# A helical minibinder against an AIG2-like protein from Aestuariivirga

The target was a gamma-glutamylcyclotransferase AIG2-like domain-containing protein from Aestuariivirga.

Target sequence, possibly a single domain of the protein: MFLYFAYGSNMSRRQMRARCPDHECLGKAVLKDHALCFPRHSTYRNCGVAGLVEQPGAEVWGVVYRLHDRDLAALDRREGYDPAMPADANRYNRQAVRVLMDGNELDCLTYFARPEPGEHIPSVAYLATILEGAEENGLPADYVAGLKVVRVL

Starting binder, a three-helix protein of 92 residues: MKETEGERVSREFEIFKKYKADAEKFIARLVKEIAKEYGLTDDEVIEHSEVGMDIFHQKAVRVLAAGGNLDDIQKQARKELREFAKKRMAEQ

Folding the sequences together gives this model.
């Protein structure tokens, strides 16, 4: 069993159920000293996609799932992370982070996008999936309001 | 008629909420058809479902703005997702 911190489209219960049907949702959590950004393009979504950047004083809200160890390889593939490849060959790289849930620290796996040059802008459809997950999991209203003003295609 | 950027974005999100159930039902059925036709792996089924949901939402926004309806949305989403599937399989 491991903990997974989702801050993008996997916060959507519909999408996460499709990707990891046996997941357990533990609820909302916050990753301190990071900001949500859109650092690269996804050819499948044809838009900019979510990532994390270190930023003192900023916060990223997300959802913590408990997953079985057997699901790790499938999750890696879907995130575009191959542990046998160097970090600069992957679209996302898995890292351990510490998040806060109800004042308690949790060690979670999450995925950091490898940044690409240029401006990358999410689609309305992609951002709507992120917002769906944020609202379903009760992320703070001010954080959700910030998501609603993200520039979109 | 001047719609602000904030008003546009709000309207588009309300459209996504309104048509979410229709999109899920339609795309699930369509991906099942494509999976049988192309012999998709489980990972490819998930990929096509996610792309399909994005396509459906994009078409909902554009079609409704042009005075179209759910049937028009479904027609355009089917065409575009099938084109994606054809291109994706040609890359193999």
């Amino acid at each position: 069993m491991f903990l997974y911190f989702a801050y993008g489209s996997n916060m959507s219960r519909r999408q996460m159920r499709a990707r990891c049907p046996d997941h357990e949702c533990l609820g909302k959590a916050v990753l301190k000293d990071h900001a949500l950004c859109f650092p690269r393009h996804s050819t499948y979504r044809n838009c900019g996609v979510a990532g994390l950047v270190e930023q003192p004083g900023a916060e990223v809200w997300g959802v913590v799932y408990r997953l079985h160890d057997r699901d790790l390889a499938a999750l890696d593939r879907r995130e575009g992370y191959d542990p046998a490849m160097p970090a600069d060959a992957n679209r996302y790289n898995r890292q351990a982070v510490r998040v806060l849930m109800d004042g308690n620290e949790l060690d979670c796996l999450t995925y950091f996008a490898r940044p690409e040059p240029g401006e990358h802008i999410p689609s309305v459809a992609y951002l709507a999936t992120i917002l769906e997950g944020a609202e379903e999991n009760g992320l703070p209203a001010d954080y959700v309001a910030g998501l609603k003003v993200v520039r979109v295609l | 008629m001047k719609e602000t950027e904030g008003e546009r974005v709000s309207r588009e999100f309300e459209i996504f909420k309104k048509y979410k159930a229709d999109a899920e039902k339609f795309i699930a059925r369509l991906v099942k058809e494509i999976a049988k036709e192309y012999g998709l792996t489980d990972d490819e089924v998930i990929e096509h479902s996610e792309v399909g949901m994005d396509i459906f939402h994009q078409k909902a926004v554009r079609v409704l703005a042009a005075g179209g309806n759910l049937d028009d949305i479904q027609k355009q989403a089917r065409k575009e997702l099938r084109e994606f599937a054809k291109k994706r399989m040609a890359e193999q």

The target's site combined a nonpolar helical face (Val124, Ala125, Leu127, Ala128, Leu131), an acidic border (Glu132, Glu135, Glu136), and a basic region (Arg14, Arg19, Arg45, Arg77, Arg78) beside the loop residue Tyr44. The binder's first helix lay along the nonpolar face, its second presented carboxylates to the arginines, and its third reached Tyr44.

All structures were modeled, and every verdict on binding was predicted from them, not measured. Each mutant was compared with its parent, the best design up to that point. Replacements always refer to the binder.

(1) Phe16Leu with Glu50Gln was computed to be strongly unfavorable. In the parent, Phe16 of the first helix rested on target Ala128, while Glu50 of the second touched target Gln15 and formed salt bridges with Arg19 and Arg45. The mutant could not be placed reliably. Losing a negative charge among arginines was a plausible cause, although the replacements were not tested separately.

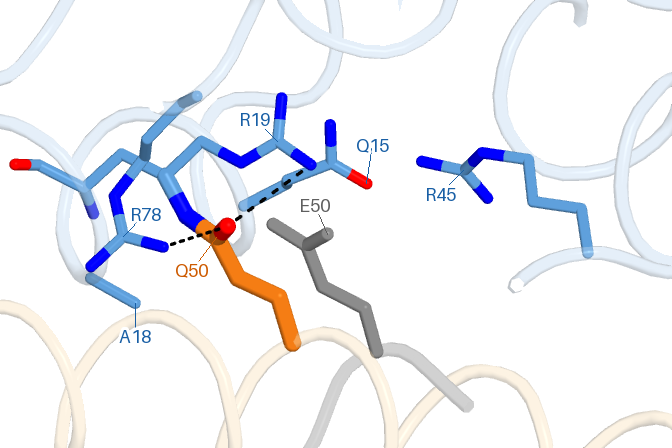
Glu50Gln, with the old side chain in gray, the new in orange, and target residues including Gln15, Arg19 and Arg45 in blue. These views use one predicted model apiece and draw its polar contacts as dashes; a bond that most other predictions lack is treated as absent in the text.

(2) Glu12Trp raised the predicted affinity, and this mutant became the parent. Both side chains lay against target Val124 from the first helix, but the indole offered more nonpolar surface. Nearby, binder Arg8 gained a hydrogen bond to the backbone of target Val152, and binder Val9 met target Leu127 and Val152, while binder Glu50 lost its bridge to target Arg45. The benefit may have come partly from this resettling of the helix.

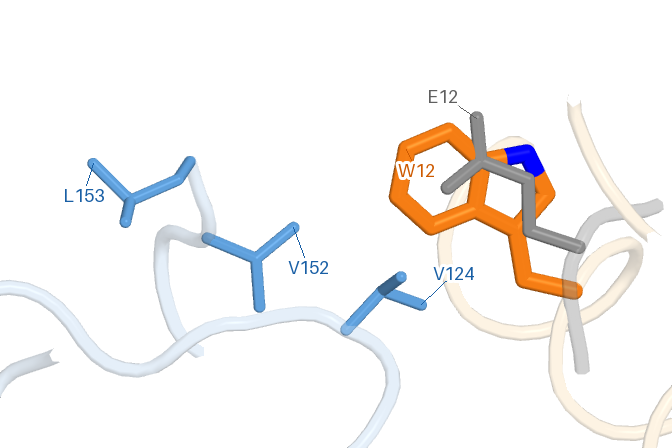
Glu12Trp with target Val124, Val152 and Leu153.

(3) Ser10Asp with Phe13Tyr scored far below the parent. On the first helix, Ser10 had only grazed target Lys148, whereas Phe13 had nestled among target Ala128, Leu131, Glu132 and Glu135. No dependable model of the complex emerged. A hydroxyl may have been hard to accommodate in that pocket, or aspartate, a poor helix former, may have disturbed the binder.

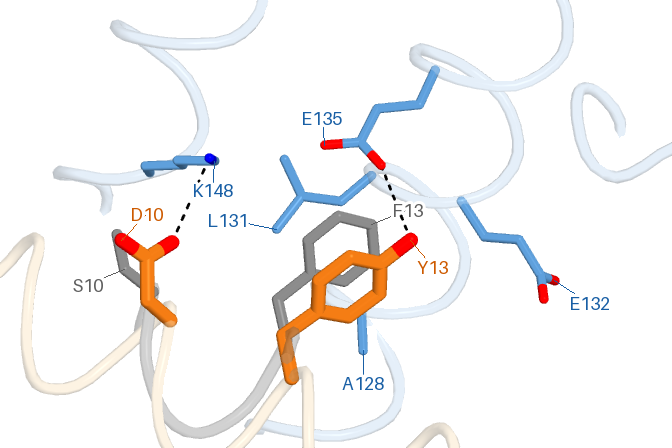
Phe13Tyr and Ser10Asp with target Ala128, Leu131, Glu132, Glu135 and Lys148.

(4) Predicted affinity was much lower for Phe13Arg with Phe16Tyr. The parent's neighboring phenyl rings had both covered target Ala128 and Glu132, and the mutant's binding geometry was uncertain. This second setback involving Phe13 suggested that its pocket preferred a nonpolar ring, even over a cation that might pair with the surrounding glutamates. A contribution from Tyr16 could not be excluded.

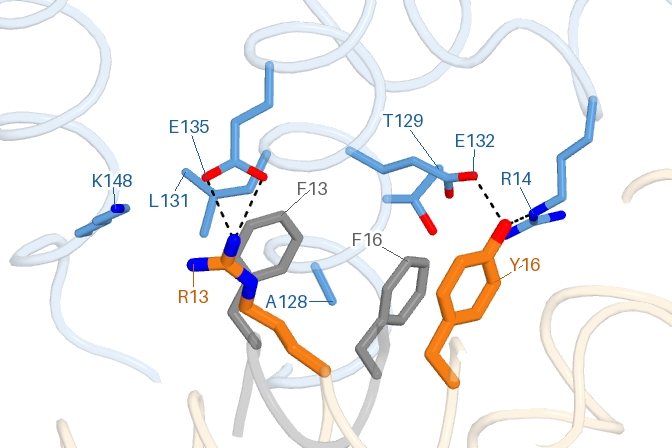
Phe13Arg and Phe16Tyr with target residues including Ala128, Leu131 and Glu132.

(5) Glu5Leu with Phe16Glu was highly unfavorable in the calculation. Glu5, near the start of the first helix, had leaned on target Arg151. The mutant gave no trustworthy contacts, but in the parent's arrangement Glu16 would have brought a carboxylate close to target Ala128 and Glu132. Charge burial and repulsion were therefore possible explanations.

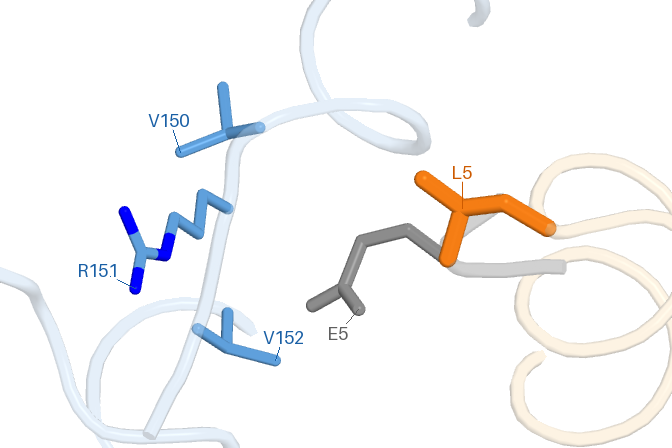
Glu5Leu, overlaid on the parent's pose, with target Val150, Arg151 and Val152.

(6) Glu47Ile with Asp54Glu left the predicted affinity about unchanged, and the parent was kept. Both replacements lay in the second helix and preserved existing roles. Ile47 touched target Tyr44 as glutamate had, and Glu54 retained the salt bridge to target Arg45 and the contact with Ala125. Binder Glu50 also regained its bridge to target Arg45, without net benefit.

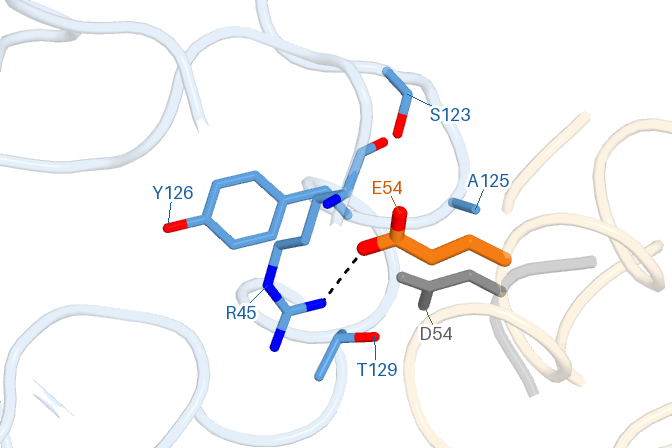
Asp54Glu with target residues including Arg45, Ala125 and Tyr126.

(7) Glu5Asn with Asp54Glu scored far above the parent, and both were carried forward. Asn5 kept the contact with target Arg151 and added hydrogen bonds to the backbone of Val150 and Val152. A side-chain amide, being both donor and acceptor, suits such an exposed loop. Glu54 still paired with target Arg45 but exchanged Ala125 for Tyr44, around which hydrogen bonds rearranged, with binder Gln58 now reaching the backbone. Since Asp54Glu had also appeared in the neutral sixth mutant, Asn5 was the likelier source of the gain.

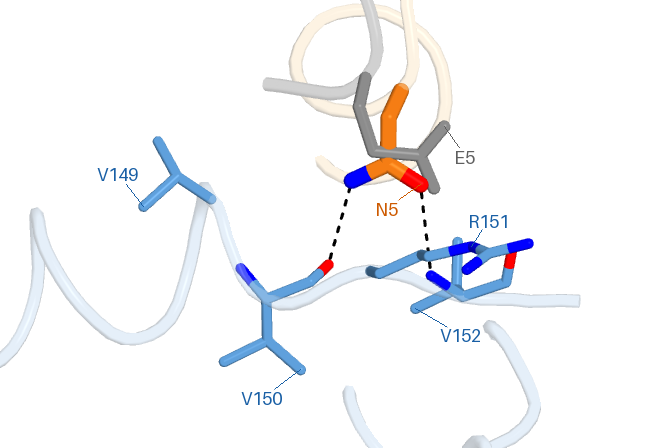
Glu5Asn with target Val149, Val150, Arg151 and Val152.

(8) Trp12Glu with Arg88Tyr was computed to be strongly favorable and supplied the next parent. The restored Glu12 still touched target Val124. In the third helix, Arg88 had made no lasting contact, whereas Tyr88 settled against target Tyr44. Binder Lys20 also recovered a bridge to target Glu136 that the preceding mutant had lost. Tryptophan had earlier outscored glutamate at position 12, so the new aromatic contact probably mattered more, although it was not tested alone.

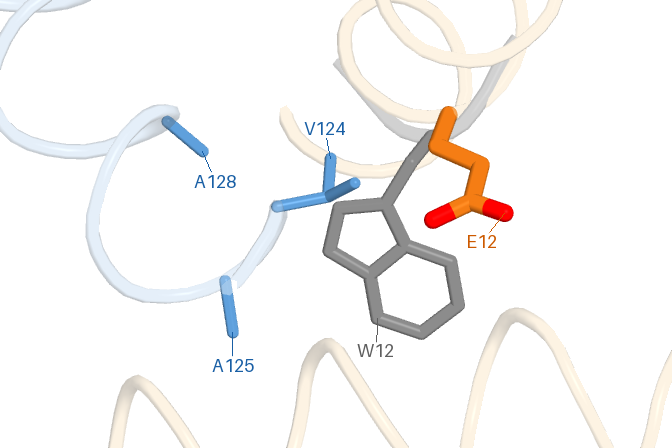
Trp12Glu with target Val124, Ala125 and Ala128.

(9) Glu47Phe with Lys59Val gave higher predicted affinity, and both were retained. Phe47 put a ring in place of a carboxylate against target Tyr44, while position 59, farther along the second helix, had no persistent target contact in either form. Binder Glu91 gained a hydrogen bond to target Tyr44 and binder Ile46 reached target Ala18. Binder Glu24 lost its bridge to target Arg14 but also escaped the like charge of Glu132. Better enclosure of Tyr44 may have helped, though the gain could not be assigned to either replacement.

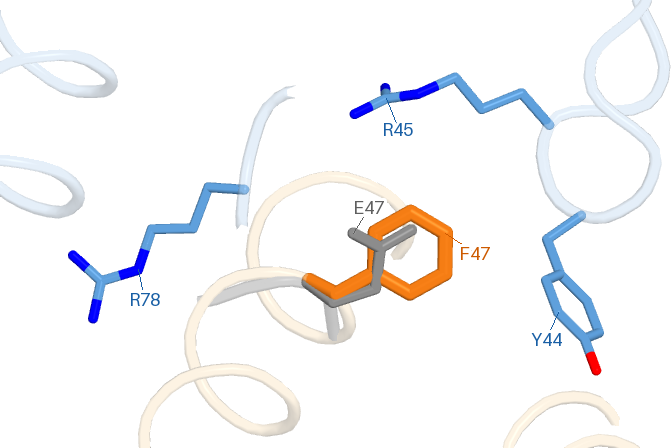
Glu47Phe with target Tyr44, Arg45 and Arg78.

(10) For Arg8Leu with Asp43Glu, the predicted affinity fell sharply. Leucine gave up the hydrogen bond from the first helix to the backbone of target Leu153, and neighboring contacts went too, including that of binder Asn5 with target Val152. In the second helix, Asp43 had bridged target Arg77 and Arg78, but the longer glutamate held only Arg77. Either disturbance could have accounted for the decline.

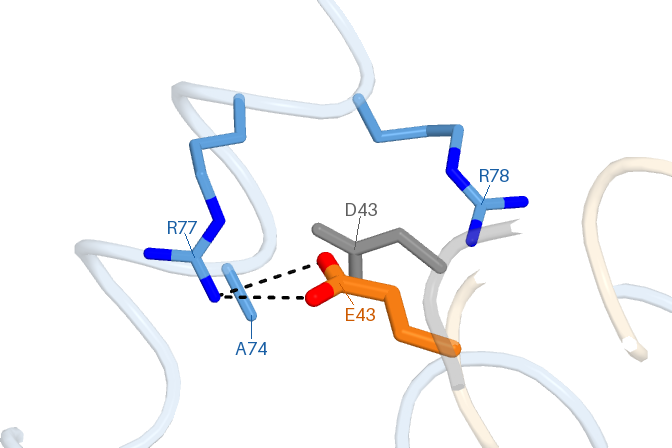
Asp43Glu with target Ala74, Arg77 and Arg78.

(11) Glu12Met with Met53Arg scored much lower than the parent. Met12 preserved the contact with target Val124. In the second helix, Met53 had lain against target Arg14 without bringing a charge, whereas Arg53 set one cation beside another. Binder His57 also lost contact with target Val124 and Ala125, consistent with repulsion shifting this part of the helix.

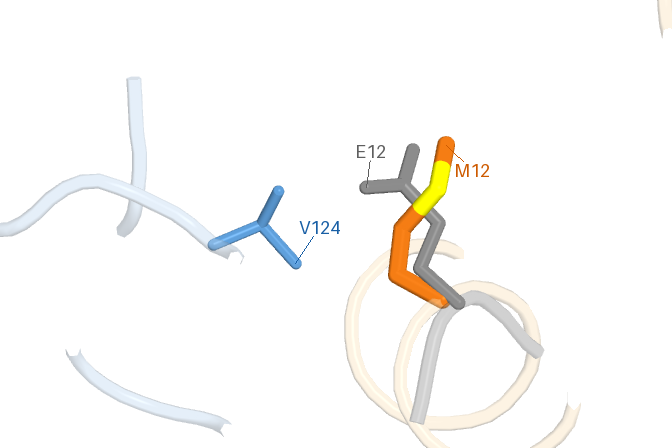
Glu12Met with target Val124.

(12) Glu24Asp with Phe84Tyr was computed to be roughly neutral and was not adopted. On the first helix, Asp24 formed a salt bridge with target Arg14, which Glu24 had merely touched. On the third, Tyr84 met target Tyr44 as phenylalanine had, apparently with room for the hydroxyl. Packing lost elsewhere, at target Glu132 and Ala18, may have offset the new bridge.

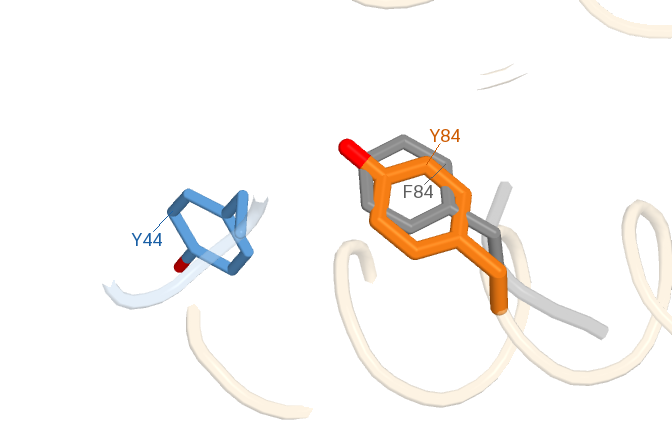
Phe84Tyr with target Tyr44.

(13) Phe16Ala with Phe47Ile scored about level with the parent, which stayed in place. Phe16 had covered target Ala128 and Glu132, whereas alanine scarcely reached Ala128. Ile47 remained against target Tyr44, joined by binder Val51, although binder Glu91 and Gln92 lost their hydrogen bonds to it. Neither phenyl ring appeared essential in this background, so the earlier setbacks involving Phe16 could not simply be blamed on losing its ring.

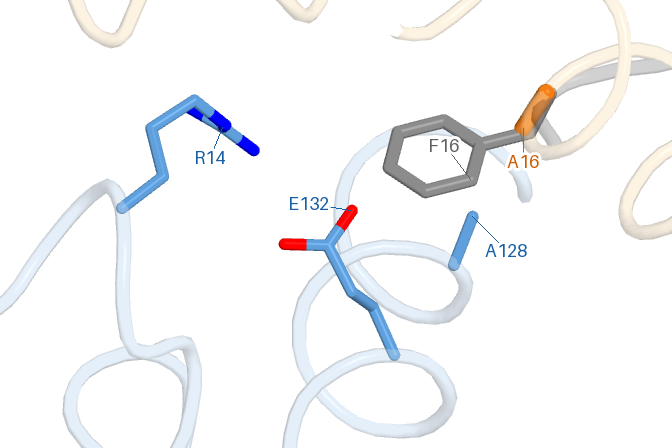
Phe16Ala with target Arg14, Ala128 and Glu132.

(14) Phe47Ile with Glu50Asp made little difference to predicted affinity, and neither was kept. Isoleucine again maintained contact with target Tyr44. The shorter Asp50 no longer touched target Gln15 but preserved the salt bridges to Arg19 and Arg45. Set beside the first mutant, this suggested that charge mattered more than length at position 50.

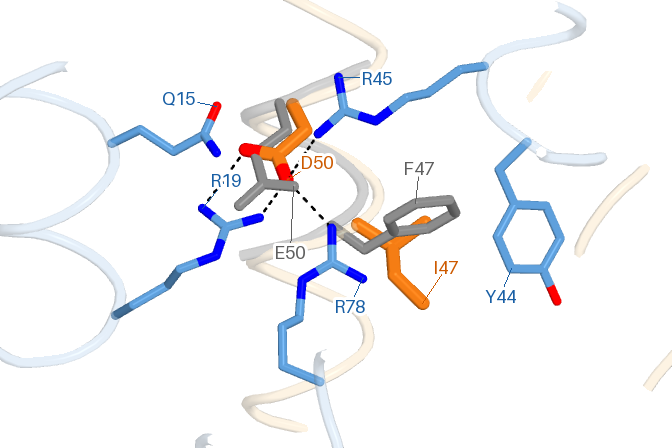
Glu50Asp and Phe47Ile with target Gln15, Arg19, Tyr44, Arg45 and Arg78.

(15) Lys20Arg with Glu91Trp scored much like the parent and did not displace it. Lys20 of the first helix had paired with target Glu132 and Glu136, whereas arginine bridged only Glu132. At the end of the third helix, Trp91 traded a hydrogen bond to target Tyr44 for packing against Thr43 and Tyr44. These exchanges may have balanced, or each may have mattered little.

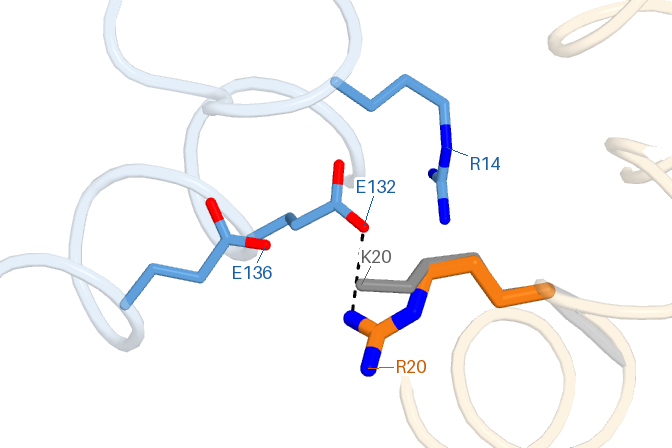
Lys20Arg with target Arg14, Glu132 and Glu136.

(16) Asn5Met with Phe47Tyr was computed to be very unfavorable. No convincing bound arrangement was obtained. Methionine could not have reproduced the amide's hydrogen bonds to the backbone of target Val150 and Val152. Position 47, facing target Tyr44, had tolerated several side chains, so loss of Asn5 was the more probable cause, though the added hydroxyl might also have interfered.

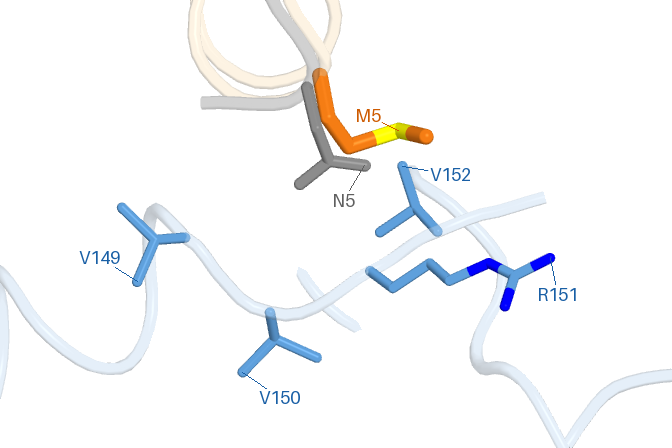
Asn5Met with target Val149, Val150, Arg151 and Val152.

The best design overall was the ninth mutant, with a predicted affinity far higher than that of the start and a confidently modeled interface. It carried Glu5Asn, Glu47Phe, Asp54Glu, Lys59Val and Arg88Tyr, position 12 having returned to glutamate.

Final sequence: MKETNGERVSREFEIFKKYKADAEKFIARLVKEIAKEYGLTDDEVIFHSEVGMEIFHQVAVRVLAAGGNLDDIQKQARKELREFAKKYMAEQ

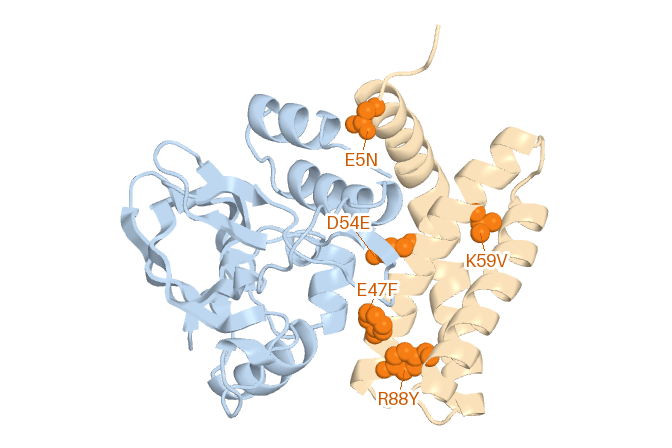
The final complex, with the target in pale blue, the binder in pale orange, and side chains differing from the start as orange spheres.

On the binder's first helix, the predictions favored hydrogen-bonding side chains, Asn5 and Arg8, against the backbone of the target's terminal loop. They also favored Phe13 in the pocket by target Ala128 and Leu131, while either lysine or arginine at position 20 served the acidic border. Position 12 accepted glutamate or tryptophan, the latter scoring higher when tested alone, and position 16 tolerated alanine.

On the other helices, the favored pattern was carboxylates facing the target's arginines: aspartate at binder position 43 and either acid at 50 and 54, with uncharged Met53 beside target Arg14. Target Tyr44 was best surrounded by aromatic rings at binder positions 84 and 88 and a nonpolar side chain at 47.

The predictions argued against losing the backbone hydrogen bonds, making position 13 polar, placing an acid at 16, lengthening Asp43, neutralizing position 50, or putting a cation at 53. Each of these cautions was inferred from paired replacements.